Student: The target is SH3 domain-binding glutamic acid-rich-like protein 3 from Clupeocephala, possibly just one domain of it.

Target sequence: MRKGTARSDNIQPVSTPKLFAVSDLRKTPKKVKSQQAEVMRILESKSIKYELIDISVGGAVRDEMRSKSGNPTAIPPQIFNEDQYCGNYDMFSEAVEADTVEQFLKIA

Starting design, a 66-residue minibinder: NMTPLEKRLKRVKKMRKILTKLVQLTQKYKKNGKMSPSTADTTIAALQKIFNKVEDEEWELEEKLQ

Backbone model:
């Protein structure tokens, strides 16, 4: 039986995780670079499709990330499913260690 | 031997981290009732404005030092 994923044929999951990150790596602090790259690496290794939301396009997107996470000083990466906040890098890392990434992303 | 720009970047990172901790503390005080919501929200807004300026400078310095 096929499970719905972002890439499954003829099955479109209701939600796709959103990753707020920075595509302009020349300005990006090293900690942010390494953390967002680790999130992407793990999601891709698990064949989990995600939508990248680039906060370097403007302050409005950065403000959205901070408002919706409930953290006025949030830094990328920040992970959402639809408008539901999943967590930051530390919370994602904990989910990886517990092997609960799909539950963390609210796709399981 | 750190250049003046590198020294500034280190200082700006420290300011950002301190501002993050102050916002977190203010949110904690709002949640546990040690600070009124009105005072906490005003304080967070002021800290966030400073945080945004410090963050913008940090990222500009990172670019200059590439």
């Amino acid at each position: 039986m096929r499970k719905g994923t972002a890439r499954s044929d003829n099955i479109q999951p209701v939600s796709t995780p959103k990753l707020f990150a920075v595509s302009d790596l020349r300005k990006t602090p090293k900690k942010v670079k390494s953390q967002q790259a680790e999130v992407m690496r793990i999601l891709e290794s698990k064949s989990i499709k995600y939508e990248l939301i680039d906060i370097s396009v403007g302050g409005a997107v950065r403000d959205e990330m901070r408002s919706k996470s409930g953290n006025p000083t949030a830094i990328p990466p920040q992970i959402f499913n639809e408008d539901q906040y999943c967590g930051n890098y530390d919370m994602f890392s904990e989910a990886v260690e517990a092997d609960t990434v799909e539950q963390f992303l609210k796709i399981a | 031997n750190m250049t003046p720009l590198e020294k500034r970047l280190k200082r700006v990172k420290k300011m950002r981290k301190i501002l993050t901790k102050l916002v977190q503390l203010t949110q904690k005080y709002k949640k546990n009732g040690k600070m009124s919501p009105s005072t906490a929200d005003t304080t967070i807004a002021a800290l966030q404005k400073i945080f945004n300026k410090v963050e913008d400078e940090e990222w500009e310095l990172e670019e200059k030092l590439q």

Where does the binder sit?

Tutor: Its helices lie across the target's loops at Arg26 to Pro29 and Gly70 to Thr73, and against the helix carrying Arg62 and Arg66. All structures and outcomes here are model predictions, so experiments might show something different.

Student: The starting design is our first incumbent, the best so far. Is the binder variant F51Q+E62Y better, worse or the same?

Tutor: Far worse, by prediction. The binder's Phe51 packs on the target's Arg66 and Thr73, and its Glu62 on Pro29. The variant has no reliable placement. Trading a buried-looking aromatic contact for polar glutamine may be costly, but the changes aren't separated.

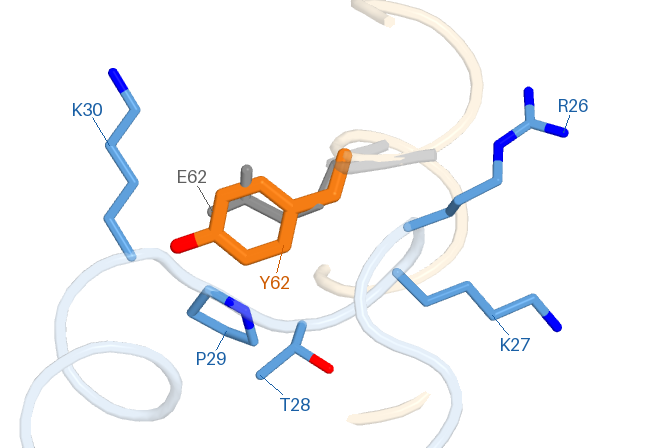
E62Y near target Arg26 to Lys30, overlaid on the earlier pose, with the old side chain gray, the new one orange and target residues blue. In every panel, a dashed line is a polar contact in that particular model; the discussion ignores those that don't recur across predictions.

Student: Would Q27F+E62Y be worth keeping?

Tutor: No, predicted binding declines. The binder's Gln27 hydrogen-bonds to the backbone of target Gly70, whereas phenylalanine can only pack, here on Pro72. Tyr62 reaches Thr28 as well as Pro29, while binder Gln66 stops packing on Arg26. The added rings may not repay the lost hydrogen bond.

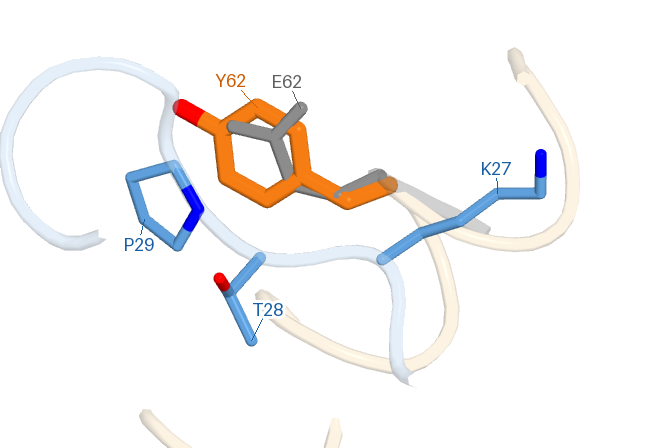
E62Y beside target Lys27, Thr28 and Pro29.

Student: Claim: T20V makes a better binder than the incumbent. Agree or disagree?

Tutor: Agree, it is predicted to bind better and becomes the incumbent. In the binder's first helix, Thr20 only grazes target Thr73, but valine packs against it. Swapping a hydroxyl for a methyl plausibly suits that contact. Binder Asn52 also gains packing on Arg62, and Glu63 on Arg26.

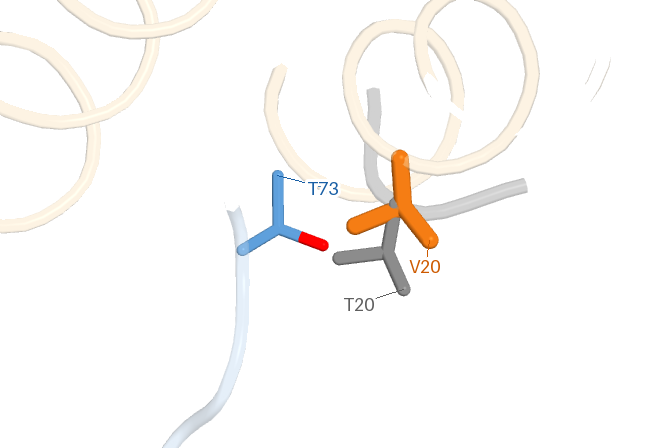
T20V beside target Thr73.

Student: After V23I, does the binder attach better?

Tutor: No, it attaches less well in the model. Binder Val23 rests on target Pro72 and Thr73, while isoleucine keeps only Pro72, and Phe51 loses Arg66. The extra carbon seems to disturb a close fit.

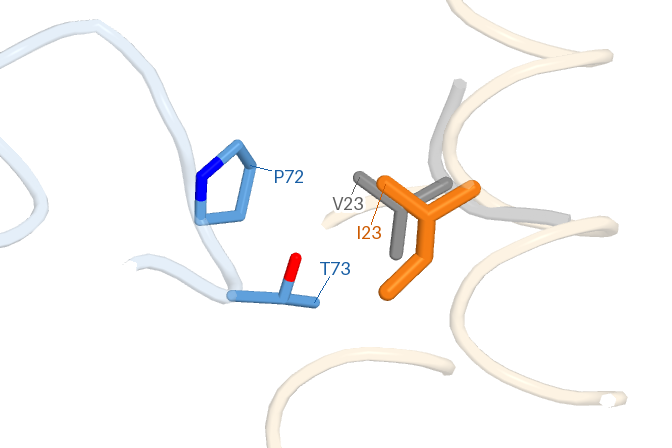
V23I beside target Pro72 and Thr73.

Student: Describe how N52D binds compared with the incumbent.

Tutor: Far more weakly, according to the prediction. In the binder's second helix, Asn52 packs on target Arg62 and hydrogen-bonds to Arg66. Aspartate forms salt bridges with both, but binder Gln48 loses its hydrogen bond to the Pro72 backbone. Binder Glu55 and Asp56 already engage this arginine patch, so another acid may crowd it.

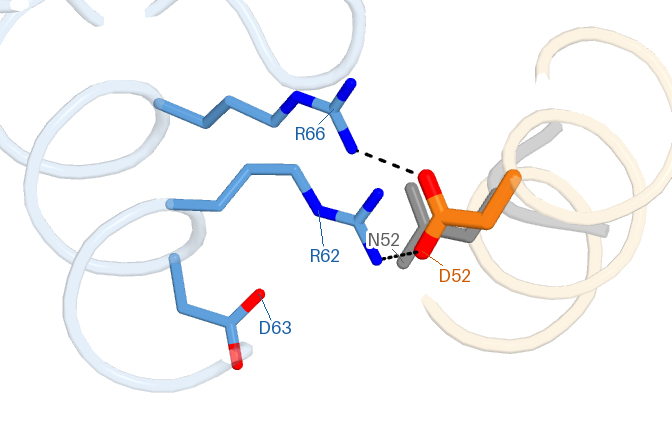
N52D near target Arg62, Asp63 and Arg66.

Student: Will the target be bound less tightly after F51L+E55M?

Tutor: Yes, much less tightly, the model says. It finds no dependable pose. The changes remove both the ring against target Arg66 and Thr73 and the acid paired with Arg62 and Arg66, and either could matter.

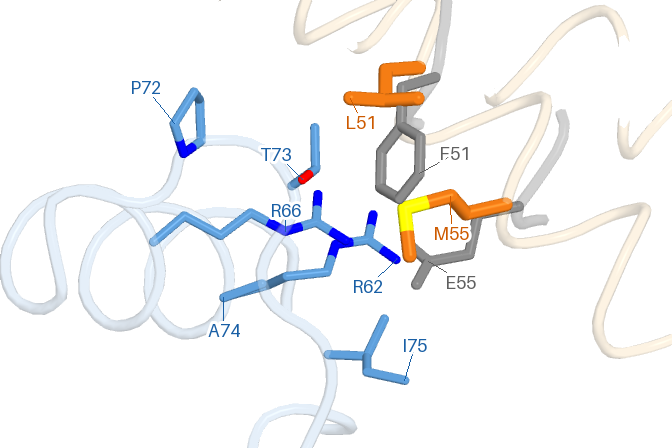
F51L+E55M near target Arg62, Arg66, Thr73 and Ile75.

Student: Is E55L+E63N better, worse or the same?

Tutor: Better in the predictions, so both carry forward. Binder position 55 trades its salt bridges for leucine packing on target Ile75. Glu63 packed on Arg26 and Lys27, whereas Asn63 merely brushes that loop. Binder Asn52 also stops packing on Arg62, and Asp56 loses its salt bridge there. Hydrophobic contact may be worth more than these charge pairs, though neither change is isolated.

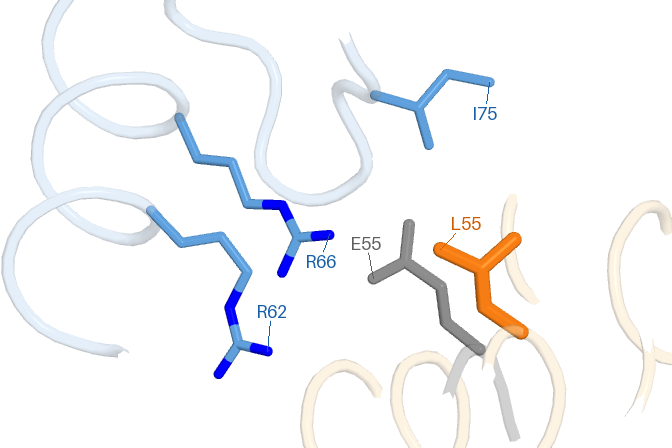
E55L near target Arg62, Arg66 and Ile75.

Student: Would N52D+W59I be worth keeping?

Tutor: Yes, predicted binding improves, giving a new incumbent. Asp52 replaces a hydrogen bond to target Arg66 with salt bridges to Arg62 and Arg66. Trp59, by now touching Val22, Pro29, Val32 and Pro76, gives way to an isoleucine on Lys27, Thr28 and Pro29. Binder Leu55 moves from Ile75 to Pro29, Val20 loses its packing on Thr73, and Glu62 packs on Lys30 and hydrogen-bonds to its backbone.

N52D hurt earlier, so context matters. With Glu55 gone, aspartate may have the arginines to itself, or W59I may supply the gain.

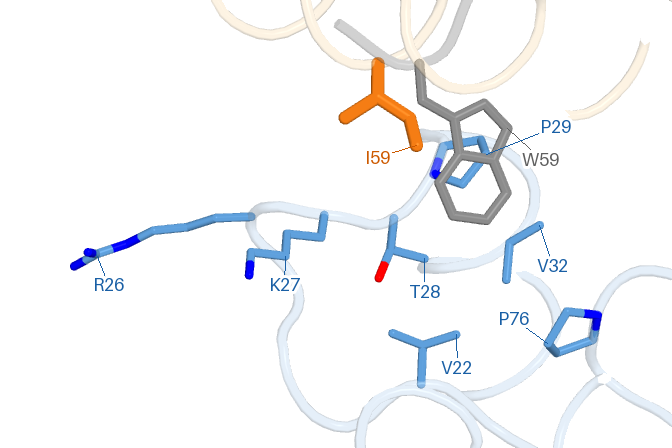
W59I among target Val22, Lys27, Thr28, Pro29, Val32 and Pro76.

Student: Claim: F51N+E62D binds better than the incumbent. Agree or disagree?

Tutor: Disagree; it is computed to bind worse. Binder Phe51 now packs on target Thr73 and Ile75, and asparagine keeps only Thr73. Asp62 preserves the Lys30 contacts, which points tentatively to the missing ring. New packing by binder Arg16 on Ile75 and Glu58 on Pro29 doesn't make up the difference.

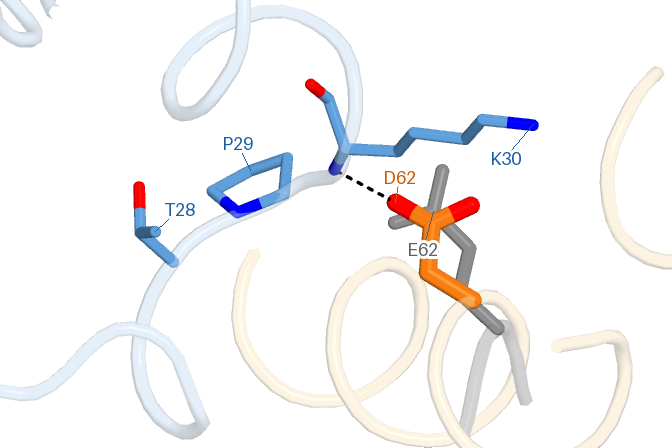
E62D beside target Thr28, Pro29 and Lys30.

Student: After F51T+D52Y, does the binder attach better?

Tutor: No, the prediction is far poorer, with no settled pose. Threonine offers less surface than Phe51 to target Thr73 and Ile75, and tyrosine lacks the charge that pairs with Arg62 and Arg66. Their shares of the loss are unclear.

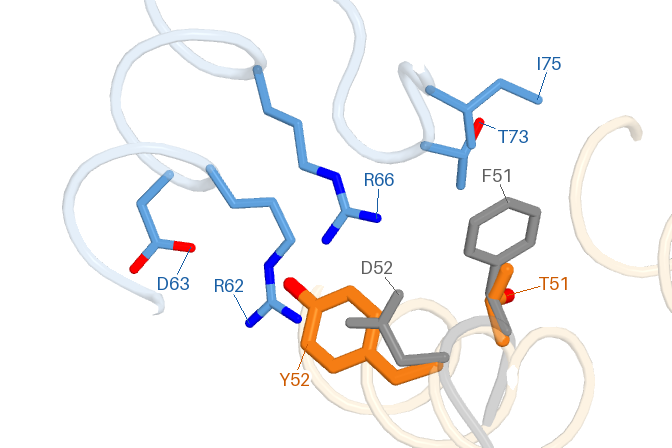
F51T+D52Y near target Arg62, Arg66, Thr73 and Ile75, overlaid on the earlier pose.

Student: Describe how F51G+D52E binds compared with the incumbent.

Tutor: It is expected to bind far more weakly, and cannot be placed with confidence. Glutamate keeps the charge facing the target's arginines, though with longer reach. Glycine removes the side chain against Thr73 and Ile75 and tends to destabilize helices, making it the likelier culprit.

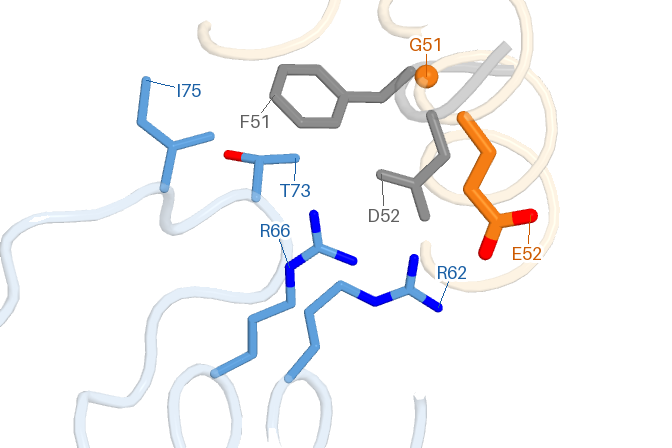
F51G+D52E near target Arg62, Arg66, Thr73 and Ile75, overlaid on the earlier pose.

Student: Will the target be bound less tightly after V20A+L55K?

Tutor: Yes, far less tightly in the model, and the binder sits differently. Val20 grazed target Thr73 and Leu55 packed on Pro29. Now Ala20 touches Glu94, while Lys55 packs on Met91 and hydrogen-bonds to the Cys86 backbone. Lysine may be unwelcome at the original, positively charged site, though alanine could contribute.

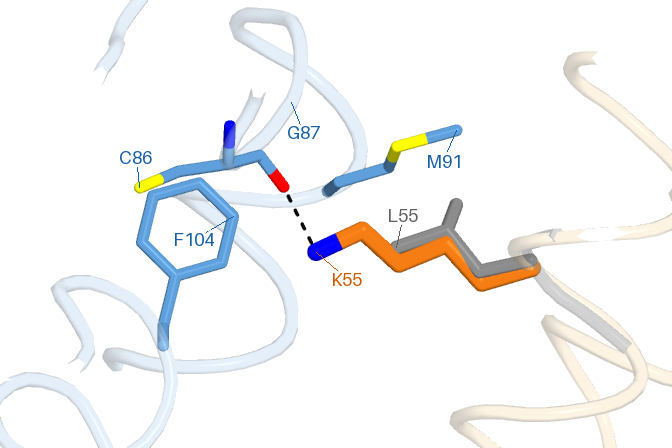
L55K near target Cys86, Gly87, Met91 and Phe104, with the old binder overlaid on the new pose.

Student: Is F51L alone better, worse or the same?

Tutor: Far worse as modelled, with no trustworthy pose. This isolates binder position 51. Leucine is hydrophobic too, so the surface at target Thr73 and Ile75 apparently prefers phenylalanine's broad, flat shape.

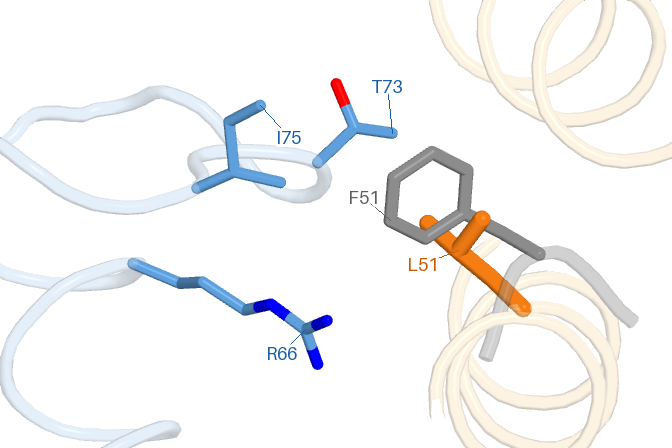
F51L near target Arg66, Thr73 and Ile75.

Student: Would Q27R+F51L be worth keeping?

Tutor: No, predicted binding falls sharply and the placement is uncertain. Arginine replaces the binder glutamine that bonds to target Gly70's backbone and packs on Pro72. Since F51L alone does similar damage, we learn only that Q27R doesn't rescue it.

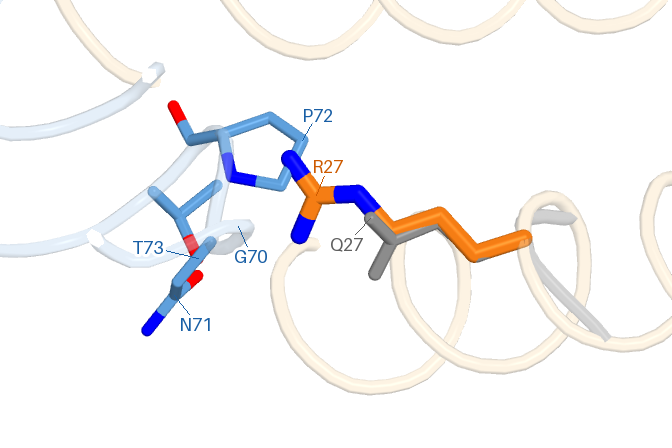
Q27R near target Gly70 to Thr73, overlaid on the earlier pose.

Student: Claim: F51L+D52N binds better than the incumbent. Agree or disagree?

Tutor: Disagree; it is predicted to bind far worse, again without a credible pose. Asparagine removes the charge facing target Arg62 and Arg66, but the leucine at binder position 51 could account for the result by itself.

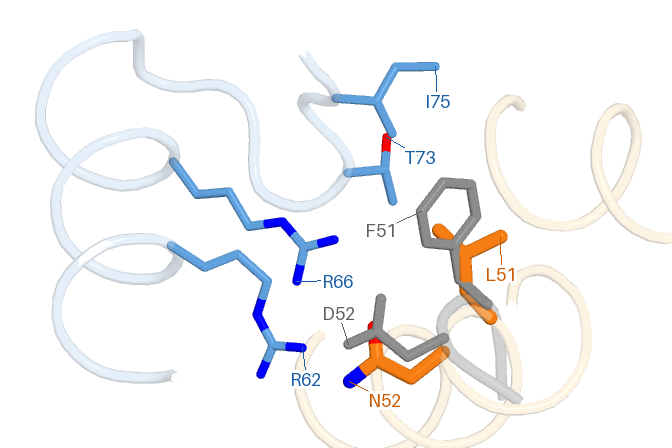
F51L+D52N near target Arg62, Arg66, Thr73 and Ile75, overlaid on the earlier pose.

Student: After D52I+L55F, does the binder attach better?

Tutor: No, much less well by computation, and no convincing pose emerges even with Phe51 intact. Isoleucine cannot form salt bridges with the target's arginines, and phenylalanine may be too bulky where Leu55 meets Pro29. Either could be responsible.

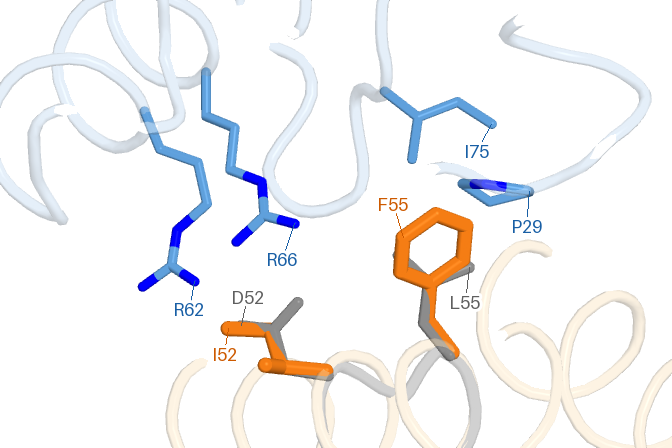
D52I+L55F near target Pro29, Arg62, Arg66 and Ile75, overlaid on the earlier pose.

Student: Describe how I59L binds compared with the incumbent.

Tutor: More weakly, the model predicts. Leucine touches the same target Lys27, Thr28 and Pro29, but binder Leu55 loses its packing on Pro29. Isoleucine branches nearer the backbone, which may let both side chains fit against this loop.

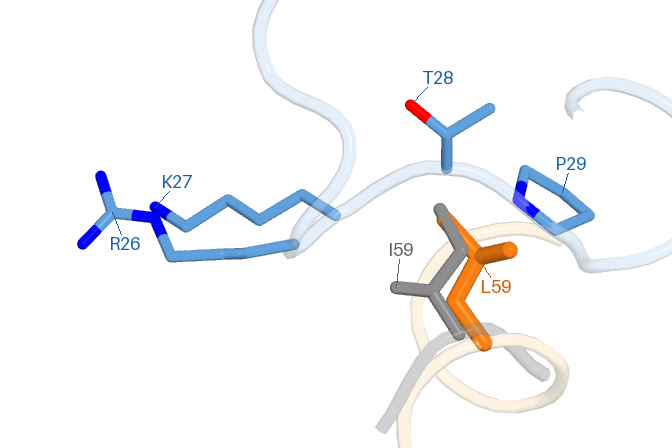
I59L beside target Arg26 to Pro29.

Student: Will the target be bound less tightly after V23L?

Tutor: Yes, predicted binding is far weaker, with no reliable placement. Both larger replacements for binder Val23 fare worse, suggesting little spare room against target Pro72 and Thr73.

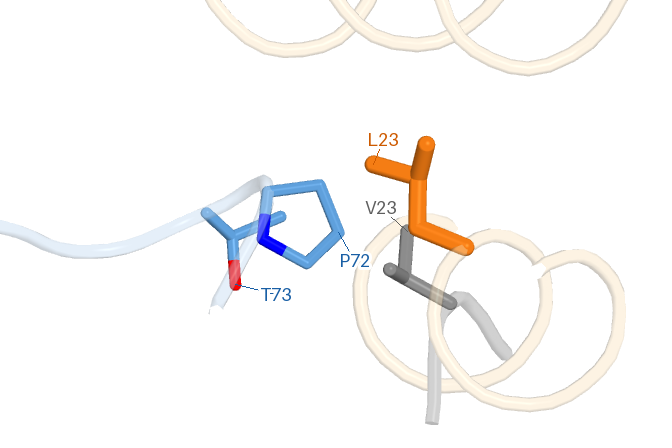
V23L beside target Pro72 and Thr73.

Student: Is D52Y alone better, worse or the same?

Tutor: Far worse in the prediction, and the pose is unresolved. A bulky neutral ring replaces the small acid paired with target Arg62 and Arg66. Lost charge, crowding or both may explain it.

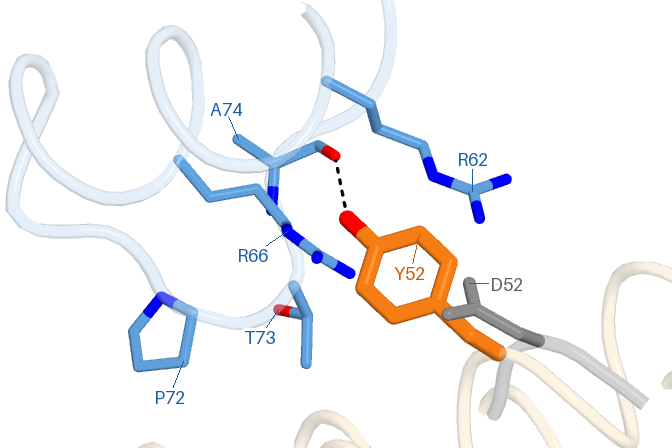
D52Y near target Arg62, Arg66, Pro72 and Thr73, overlaid on the earlier pose.

Student: Which design is best overall?

Tutor: The one carrying T20V+N52D+E55L+W59I+E63N. It is predicted to bind far better than the start, with a confidently modelled interface.

Final sequence: NMTPLEKRLKRVKKMRKILVKLVQLTQKYKKNGKMSPSTADTTIAALQKIFDKVLDEEIELENKLQ

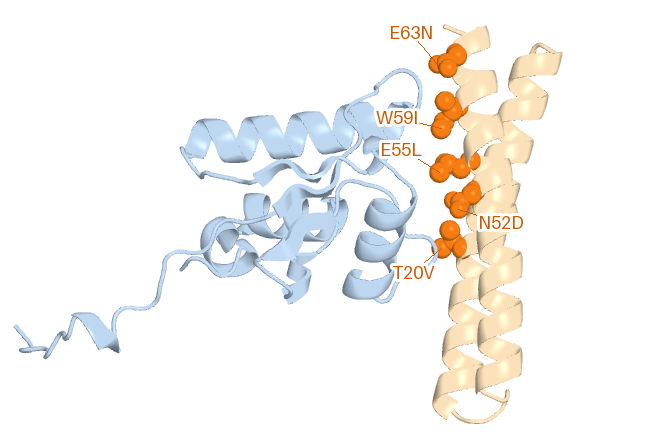
The final complex, with the target pale blue, the binder pale orange and side chains that differ from the start as orange spheres.

Student: So what does this target want from a binder?

Tutor: The predictions favor a close fit around the target's Pro72 to Ile75 loop. Binder Phe51 lays its ring on Thr73 and Ile75, compact Val23 meets Pro72 and Thr73, and Ile44 packs on Pro72. Gln27 and Gln48 hydrogen-bond to the backbone of Gly70 and Pro72, respectively. Valine at 20 helped when introduced, though its contact later fades.

At the target's other loop, they favor aliphatic Leu55 and Ile59 around Pro29, with polar Glu62 and Asn63 bonding to the backbone of Lys30 and Arg26. Facing Arg62 and Arg66, they favor a small acid, Asp52, though it is supported only alongside Leu55, Ile59 and Asn63.

They argue against replacing Phe51, enlarging Val23, using leucine at 59 or tyrosine at 52, and adding Asp52 while Glu55 still engages the same arginines.